Researcher: How does a nanobody grip a surface that mixes greasy side chains, exposed backbone and charges of both signs? That is the problem this phage protein poses.

Target: MEIKVNEQTQRFYLAFDEWVQWVPAVGHGIKVGQYHFCAIPLSDSINVSEVTSGVKAISVPINLKVWMLTSTKEDTMRFLEKVGEHLKIIMEERGDFDELLKKQKKIAFERLGAMPPIENIDTDWIFEEESEVVH

Starting nanobody: QVQLQESGGGLVQAGGSLRLSCAVSGIKIYKLSMYWYRQAPGKQRELVAIITGDRVTAYADSAKGRFTISRDNTKNTVYLQMDNLKPEDTAVYYCNASRPFSGYWGQGTQVTVSS

Predicted starting complex, target first:
């Protein structure tokens, strides 16, 4: 099962339980075999959601260790590959993941309507020309 | 260092308006997602509004139609215009900036809406 992290940031859409609209969120796609996830920094966590349903699969708390491992683009790509490996293990252990996704996608569509298109978005990765480096 | 400074809070009567500002220093915000959260006493912090770098917005149901998030990238500042305020909007409001996977928070500004 192949794991590939997309370095190009995209605007994804999430299905929050208590919101009656698709929620735009910018982050990186993670491909795990035939499945697509997105990693989105939200509040004090990384929200890892399944792309076609917008439903959260896991949440990774941003403690000091995670903060340090996501300090550069290169470190973040490596960290997200590890998130992909973790997702692979979870999916292999569940056995019913395809059925769960189909159900969740149907529920999201019925509640929120068609998901808006996912688009590439140009985001500053760590202090390019217009940013100051903080050590 | 990255710093976020909220301002514009205060005491206002129900039905009134406030405009919150979030001035950011140490990082340019122009392609970052920016967020407003709030936390009322005894409650969990809740997301109120989102604006992406390409200006796509979304709002919590409790804020939709009354609150407007906006950004001024030349001033490196994000705003939350709050109209038709209600007592249940009373909370500390926090600005949040995300670079892809590490977030920055302001210290918060108190909004108090009296009936």
């Amino acid at each position: 099962m192949e794991i590939k992290v997309n370095e190009q940031t995209q605007r994804f859409y999430l299905a929050f339980d208590e919101w009656v609209q698709w929620v735009p969120a910018v982050g990186h796609g993670i491909k795990v075999g035939q499945y697509h996830f997105c990693a989105i920094p939200l509040s004090d966590s990384i929200n890892v959601s399944e792309v076609t349903s917008g439903v959260k699969a896991i949440s990774v708390p941003i403690n000091l260790k995670v903060w340090m491992l996501t300090s550069t683009k290169e470190d973040t790509m490596r960290f997200l590959e590890k998130v992909g490996e973790h997702l692979k293990i979870i999916m292999e252990e569940r056995g019913d993941f395809d059925e769960l996704l189909k159900k969740q996608k149907k529920i999201a569509f019925e509640r929120l309507g068609a998901m808006p298109p996912i688009e590439n978005i140009d985001t500053d990765w760590i202090f390019e020309e217009e940013s100051e480096v903080v050590h | 260092q990255v710093q976020l400074q909220e301002s514009g809070g205060g005491l206002v009567q129900a039905g009134g308006s406030l405009r919150l500002s979030c001035a950011v220093s140490g990082i340019k915000i122009y392609k970052l997602s920016m967020y407003w959260y709030r936390q009322a006493p005894g409650k969990q912090r809740e997301l109120v509004a989102i604006i992406t770098g390409d200006r796509v917005t979304a709002y919590a149901d409790s804020a939709k139609g009354r609150f407007t998030i906006s950004r001024d990238n030349t001033k490196n500042t994000v705003y939350l215009q709050m109209d038709n305020l209600k007592p249940e909007d009373t909370a500390v409001y926090y600005c949040n900036a995300s670079r892809p996977f590490s977030g920055y928070w302001g210290q918060g500004t108190q909004v108090t809406v009296s009936s």

Modeller: Every structure and binding effect here is a computed estimate, with nothing measured. Numbering runs sequentially along each chain, without an antibody scheme.

Researcher: Take K28R+T52V. The binder's K28, in CDR1, touches target E130, and its T52, in CDR2, rests against target P24 and V26.

Modeller: That is predicted to be severely damaging. R28 finds no lasting partner, V52 meets target R11 and P24, and salt bridges to target D122 and R11 disappear. Either swap could be responsible.

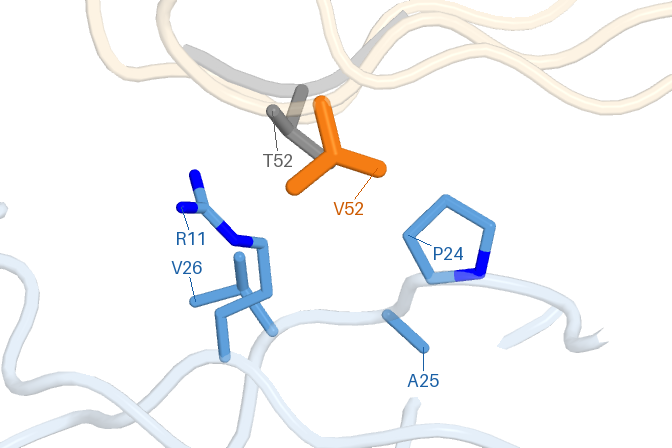
T52V near target R11, P24 and V26, with the old side chain gray, the new one orange and target residues blue. The close-ups each come from a single predicted structure, whose polar contacts are dashed; the text follows the consensus of the predictions, so the two can differ.

Researcher: What about S33D+R99Y? S33 in CDR1 only grazes target V26, while R99 in CDR3 brushes target P41, S71, I126 and F127.

Modeller: This variant is predicted to be advantageous and becomes the best design so far. The binder repositions, with D33 forming a salt bridge to target R11. Y99 hydrogen-bonds to target H28 and nestles among T9, V26, G27, P41, T123 and F127. Both charge pairing and aromatic packing plausibly help.

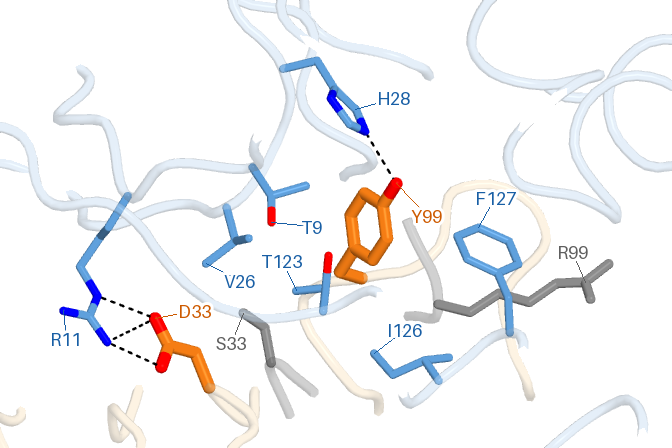
S33D+R99Y with target R11, V26, H28 and F127.

Researcher: Keeping those, consider K31R+T52I+S102R. K31 in CDR1 now touches target W125, and T52 meets target R11 and P24. S102 in CDR3 contacts target W67 and hydrogen-bonds to the T70 backbone.

Modeller: Together they are predicted to be highly damaging. R31 and I52 keep the same partners, and R102 bonds to the target backbone at T70 and S71. However, binder Y35 loses target P24 and L42, suggesting a disturbance beyond the swapped positions.

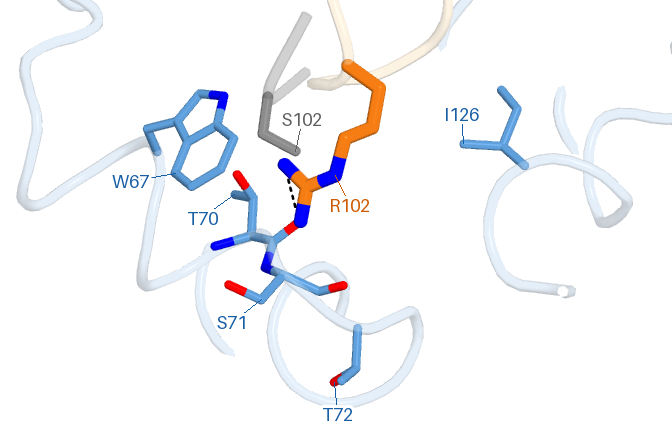
S102R beside target W67, T70 and S71.

Researcher: And just K31R+S102R, starting from those same contacts with target W125, W67 and T70?

Modeller: The pair is predicted to be tolerated, with no real change, and is not kept. R31 adds a salt bridge to target D122, and R102 bonds to the backbone of target W67. The comparison points to T52I as the previous variant's problem.

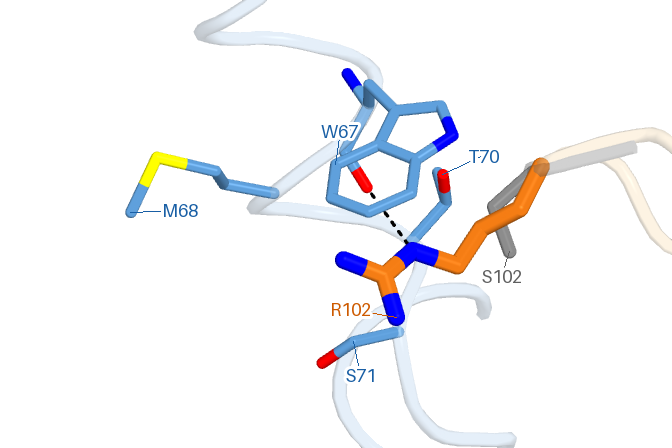
S102R with target W67, M68, T70 and S71.

Researcher: Then K31R+T52I, where the lysine touches target W125 and the threonine target R11 and P24?

Modeller: It is predicted to be severely damaging. Those partners remain, but binder I27, Y99 and P100 lose contacts. Perhaps threonine's small size and hydroxyl suit the space beside the target arginine better than isoleucine's hydrocarbon does.

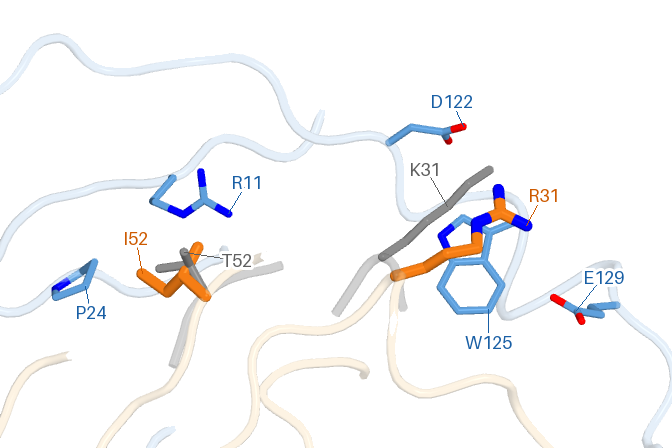
K31R+T52I with target R11, P24, D122 and W125.

Researcher: How does I27K+K31R+G53T fare? I27 in CDR1 lies against target W125 and I126, K31 against W125, and G53 in CDR2 hardly reaches target R11.

Modeller: Predicted to be advantageous, all three carry forward into the best design so far. K27 forms a salt bridge with target E130 and bonds to the E128 backbone. R31 pairs with target D122, and T53 hydrogen-bonds to target R11. Positive charges probably suit that acidic stretch, though no swap can be credited alone.

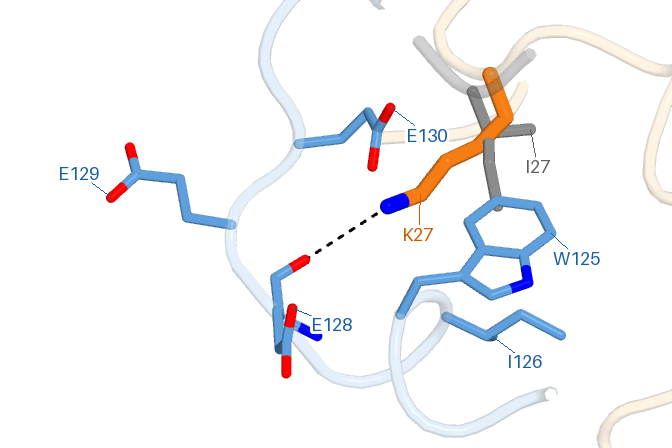
I27K near target W125, I126, E128 and E130.

Researcher: From there, A58G+Y99S? A58 in CDR2 touches target W19 and Q21, and Y99 fills the site around target H28.

Modeller: These swaps are predicted to be very damaging. G58 only skims its former partners, and S99 scarcely reaches target V26 and I126. Shrinking both side chains likely leaves gaps where there was close packing.

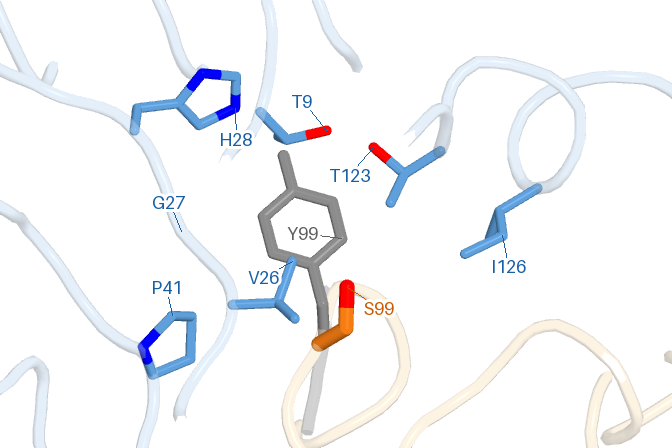
Y99S among target T9, V26, H28, P41 and I126.

Researcher: Consider S102N+Y104L in CDR3. Both original residues touch target W67, and the serine bonds to the backbone of target T70.

Modeller: That is predicted to be tolerated, leaving the best design so far unchanged. Both replacements still contact W67, and N102 hydrogen-bonds to it through its own backbone. Leucine may supply enough nonpolar surface to stand in for the ring.

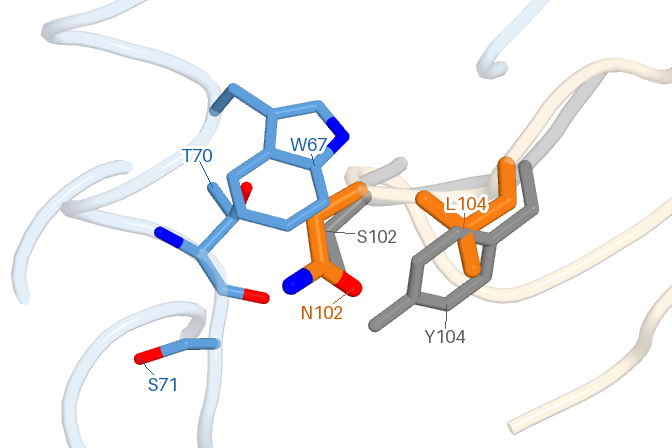
S102N+Y104L beside target W67, T70 and S71.

Researcher: What of I50M+A58W+S102Y? I50 in CDR2 sits against target W19, V23 and P24, A58 against target W19 and Q21, and S102 against target W67 and T70.

Modeller: The combination is predicted to be strongly damaging. M50 retains only P24, W58 touches W19 and V23, and Y102 reaches target H28. The binder settles differently, and its Y35 and Y37 lose their bonds to the target backbone. Added bulk may force that move.

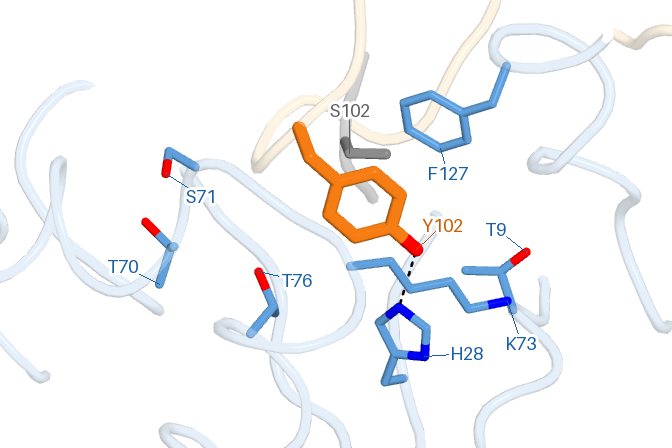
S102Y near target H28, T70, K73 and F127, with the old binder laid onto the new pose.

Researcher: And D33M+Y35E+A58R? D33 pairs with target R11, Y35 in CDR1 bonds to the target's P24 backbone and touches L42, and A58 meets target W19 and Q21.

Modeller: This is predicted to be severely damaging. The binder cannot be placed reliably, so new contacts are unknown. Removing a salt bridge while putting charges beside nonpolar surface is a possible cause.

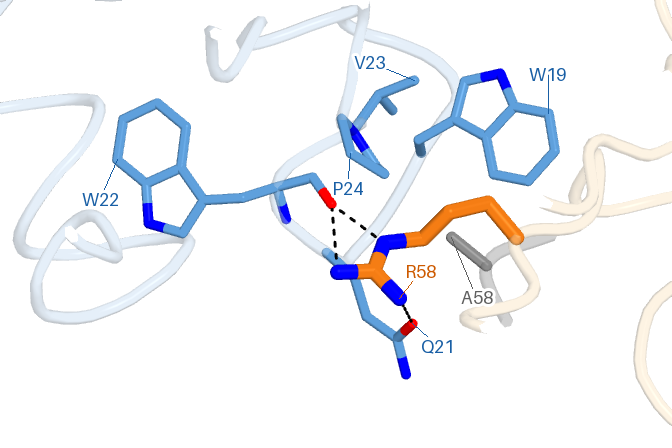
A58R near target W19, Q21 and V23.

Researcher: Take Y35V+T52G+Y104F. Y35 contacts target P24 and L42, T52 target R11 and P24, and Y104 target W67.

Modeller: The variant is predicted to be highly damaging. Neither V35 nor F104 holds a consistent contact, and G52 merely grazes R11. Valine cannot replace tyrosine's hydrogen bond and glycine offers little surface, so several losses may add up.

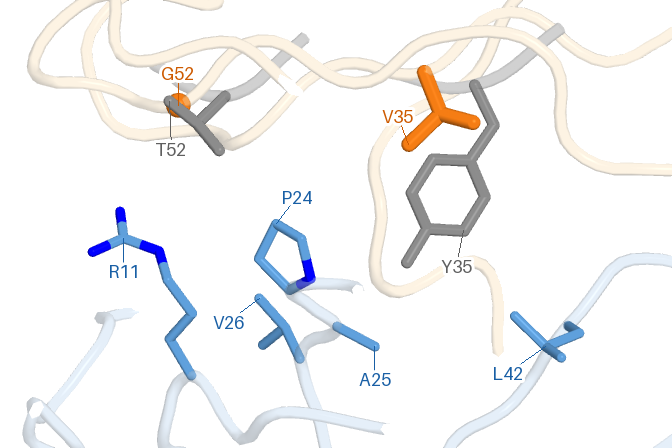
Y35V+T52G with target R11, P24, V26 and L42.

Researcher: How about I50D+G103P+Y104F? I50 touches target W19, V23 and P24. In CDR3, G103's backbone bonds to target W67, which Y104 also touches.

Modeller: These are predicted to be tolerated, with no gain, and are not carried forward. P103 and F104 preserve the W67 contacts, while D50 keeps only P24. New backbone bonds from binder R45 and F101 may compensate, but the contacts do not clearly explain why a charge is accepted here.

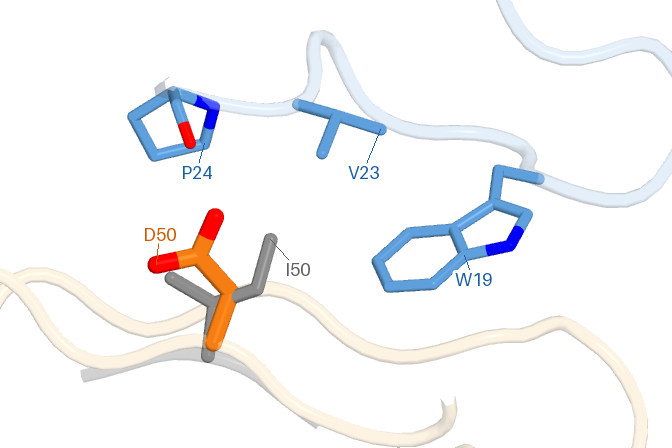
I50D beside target W19, V23 and P24.

Researcher: And T52N+G103D, changing the threonine against target R11 and P24 and the glycine bonded to target W67?

Modeller: That pair is predicted to be very damaging, with no trustworthy placement to interpret. Every variant replacing T52 fares badly, even with this polar substitute, so shape may matter too, although each includes other swaps.

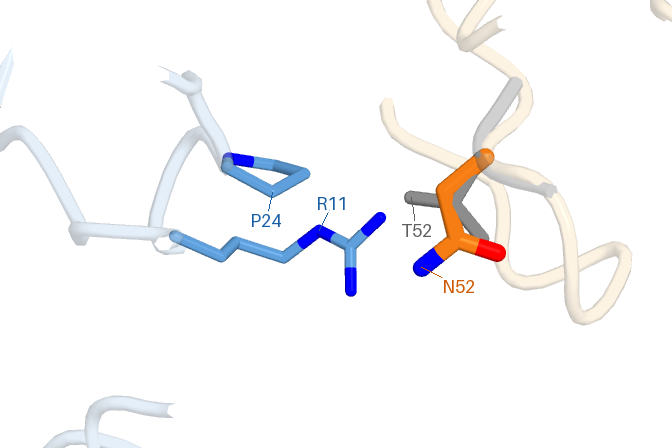
T52N near target R11 and P24.

Researcher: What happens with R31Y+Y35P? R31 pairs with target D122 and touches W125, while Y35 engages target P24 and L42.

Modeller: It is predicted to be damaging. Y31 keeps W125 but cannot form the salt bridge, and P35 has no stable partner. Proline may also distort the binder's strand.

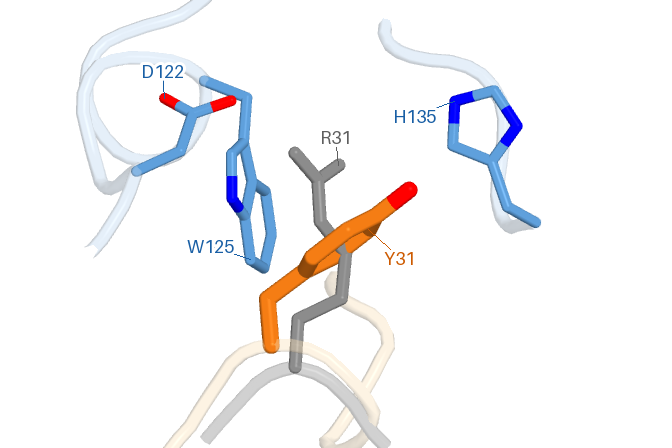
R31Y with target D122, W125 and H135.

Researcher: Consider K27I+Y99R+S102R. K27 engages target W125, E128 and E130, Y99 the site around target H28, and S102 target W67 and T70.

Modeller: This partial reversal is predicted to be damaging. I27 retains only W125, and R102 contacts target W67 and S71. R99 touches target I126 and pairs with E130, but vacates the H28 site. The new salt bridge apparently cannot offset the combined losses.

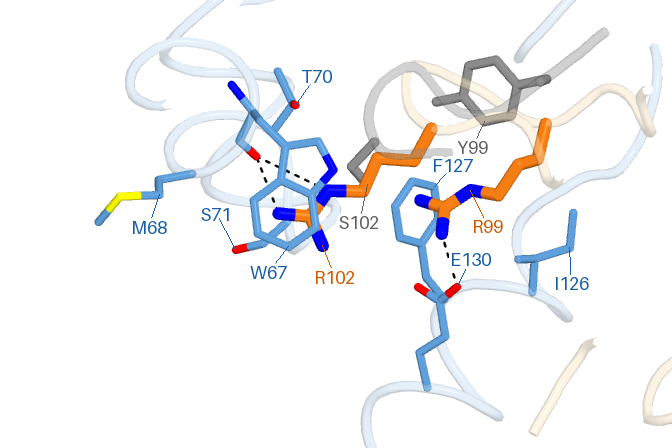
Y99R+S102R with target W67, S71, I126 and E130.

Researcher: What about D33N+S98A? D33 pairs with target R11, and S98 in CDR3 touches target V26.

Modeller: These small swaps are predicted to be severely damaging. N33 bonds to the V26 backbone, A98 meets target P41, and the binder moves, losing contacts from its K27 and R31. Aspartate's charge may help hold CDR1 in place, though its effect is not isolated.

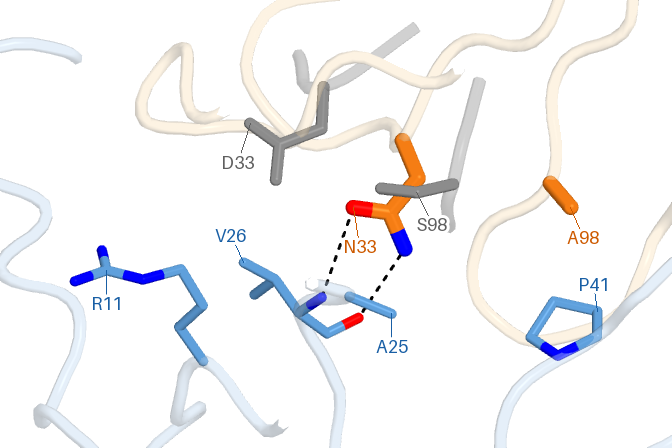
D33N+S98A with target R11, V26 and P41.

Researcher: And Y99W+F101N? Y99 bonds to target H28, while F101 in CDR3 occupies a largely nonpolar target pocket including A39, I40, P41, I46, T76 and L80.

Modeller: The pair is predicted to be damaging. W99 touches only target I126, and N101 only target T70 and F127. Tryptophan may be too large for tyrosine's niche, and asparagine too polar for the pocket.

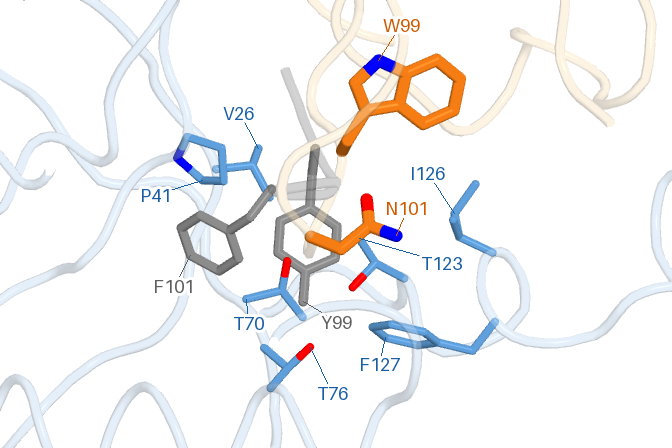
Y99W+F101N among target P41, T70, T76, I126 and F127.

Researcher: Which design is best overall?

Modeller: The one carrying I27K+K31R+S33D+G53T+R99Y. It has a confidently modelled interface and is predicted to bind far better than the start.

Final nanobody: QVQLQESGGGLVQAGGSLRLSCAVSGKKIYRLDMYWYRQAPGKQRELVAIITTDRVTAYADSAKGRFTISRDNTKNTVYLQMDNLKPEDTAVYYCNASYPFSGYWGQGTQVTVSS

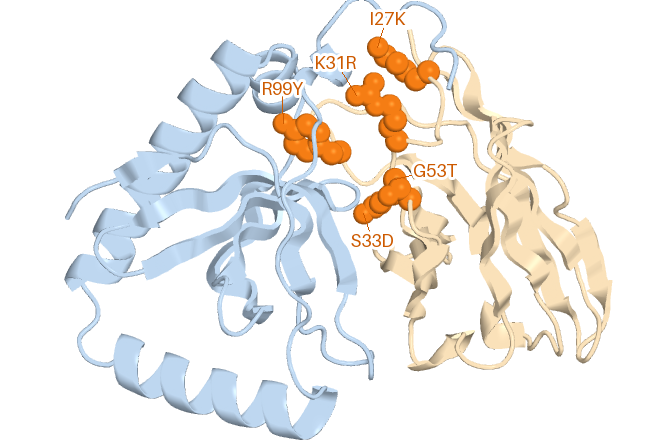
The final complex, with the target pale blue, the binder pale orange and side chains that differ from the start as orange spheres.

Researcher: What does this target want from a binder?

Modeller: The predictions favor well-fitted aromatics in CDR3: tyrosine at 99 beside target H28, and phenylalanine at 101 in the nonpolar pocket. In CDR1 they favor complementary charges, with D33 facing target R11, and K27 and R31 facing target E130 and D122. They also favor tyrosine at 35 to reach the target backbone, and threonines at 52 and 53 beside R11.

Binder positions 102 to 104 look more forgiving when contact with target W67 survives. Since the swaps come in groups, most individual roles remain inferences, but the predictions argue against replacing T52, neutralizing D33, shrinking the aromatics at 35, 99 and 101, or adding large rings at 58 and 102 together.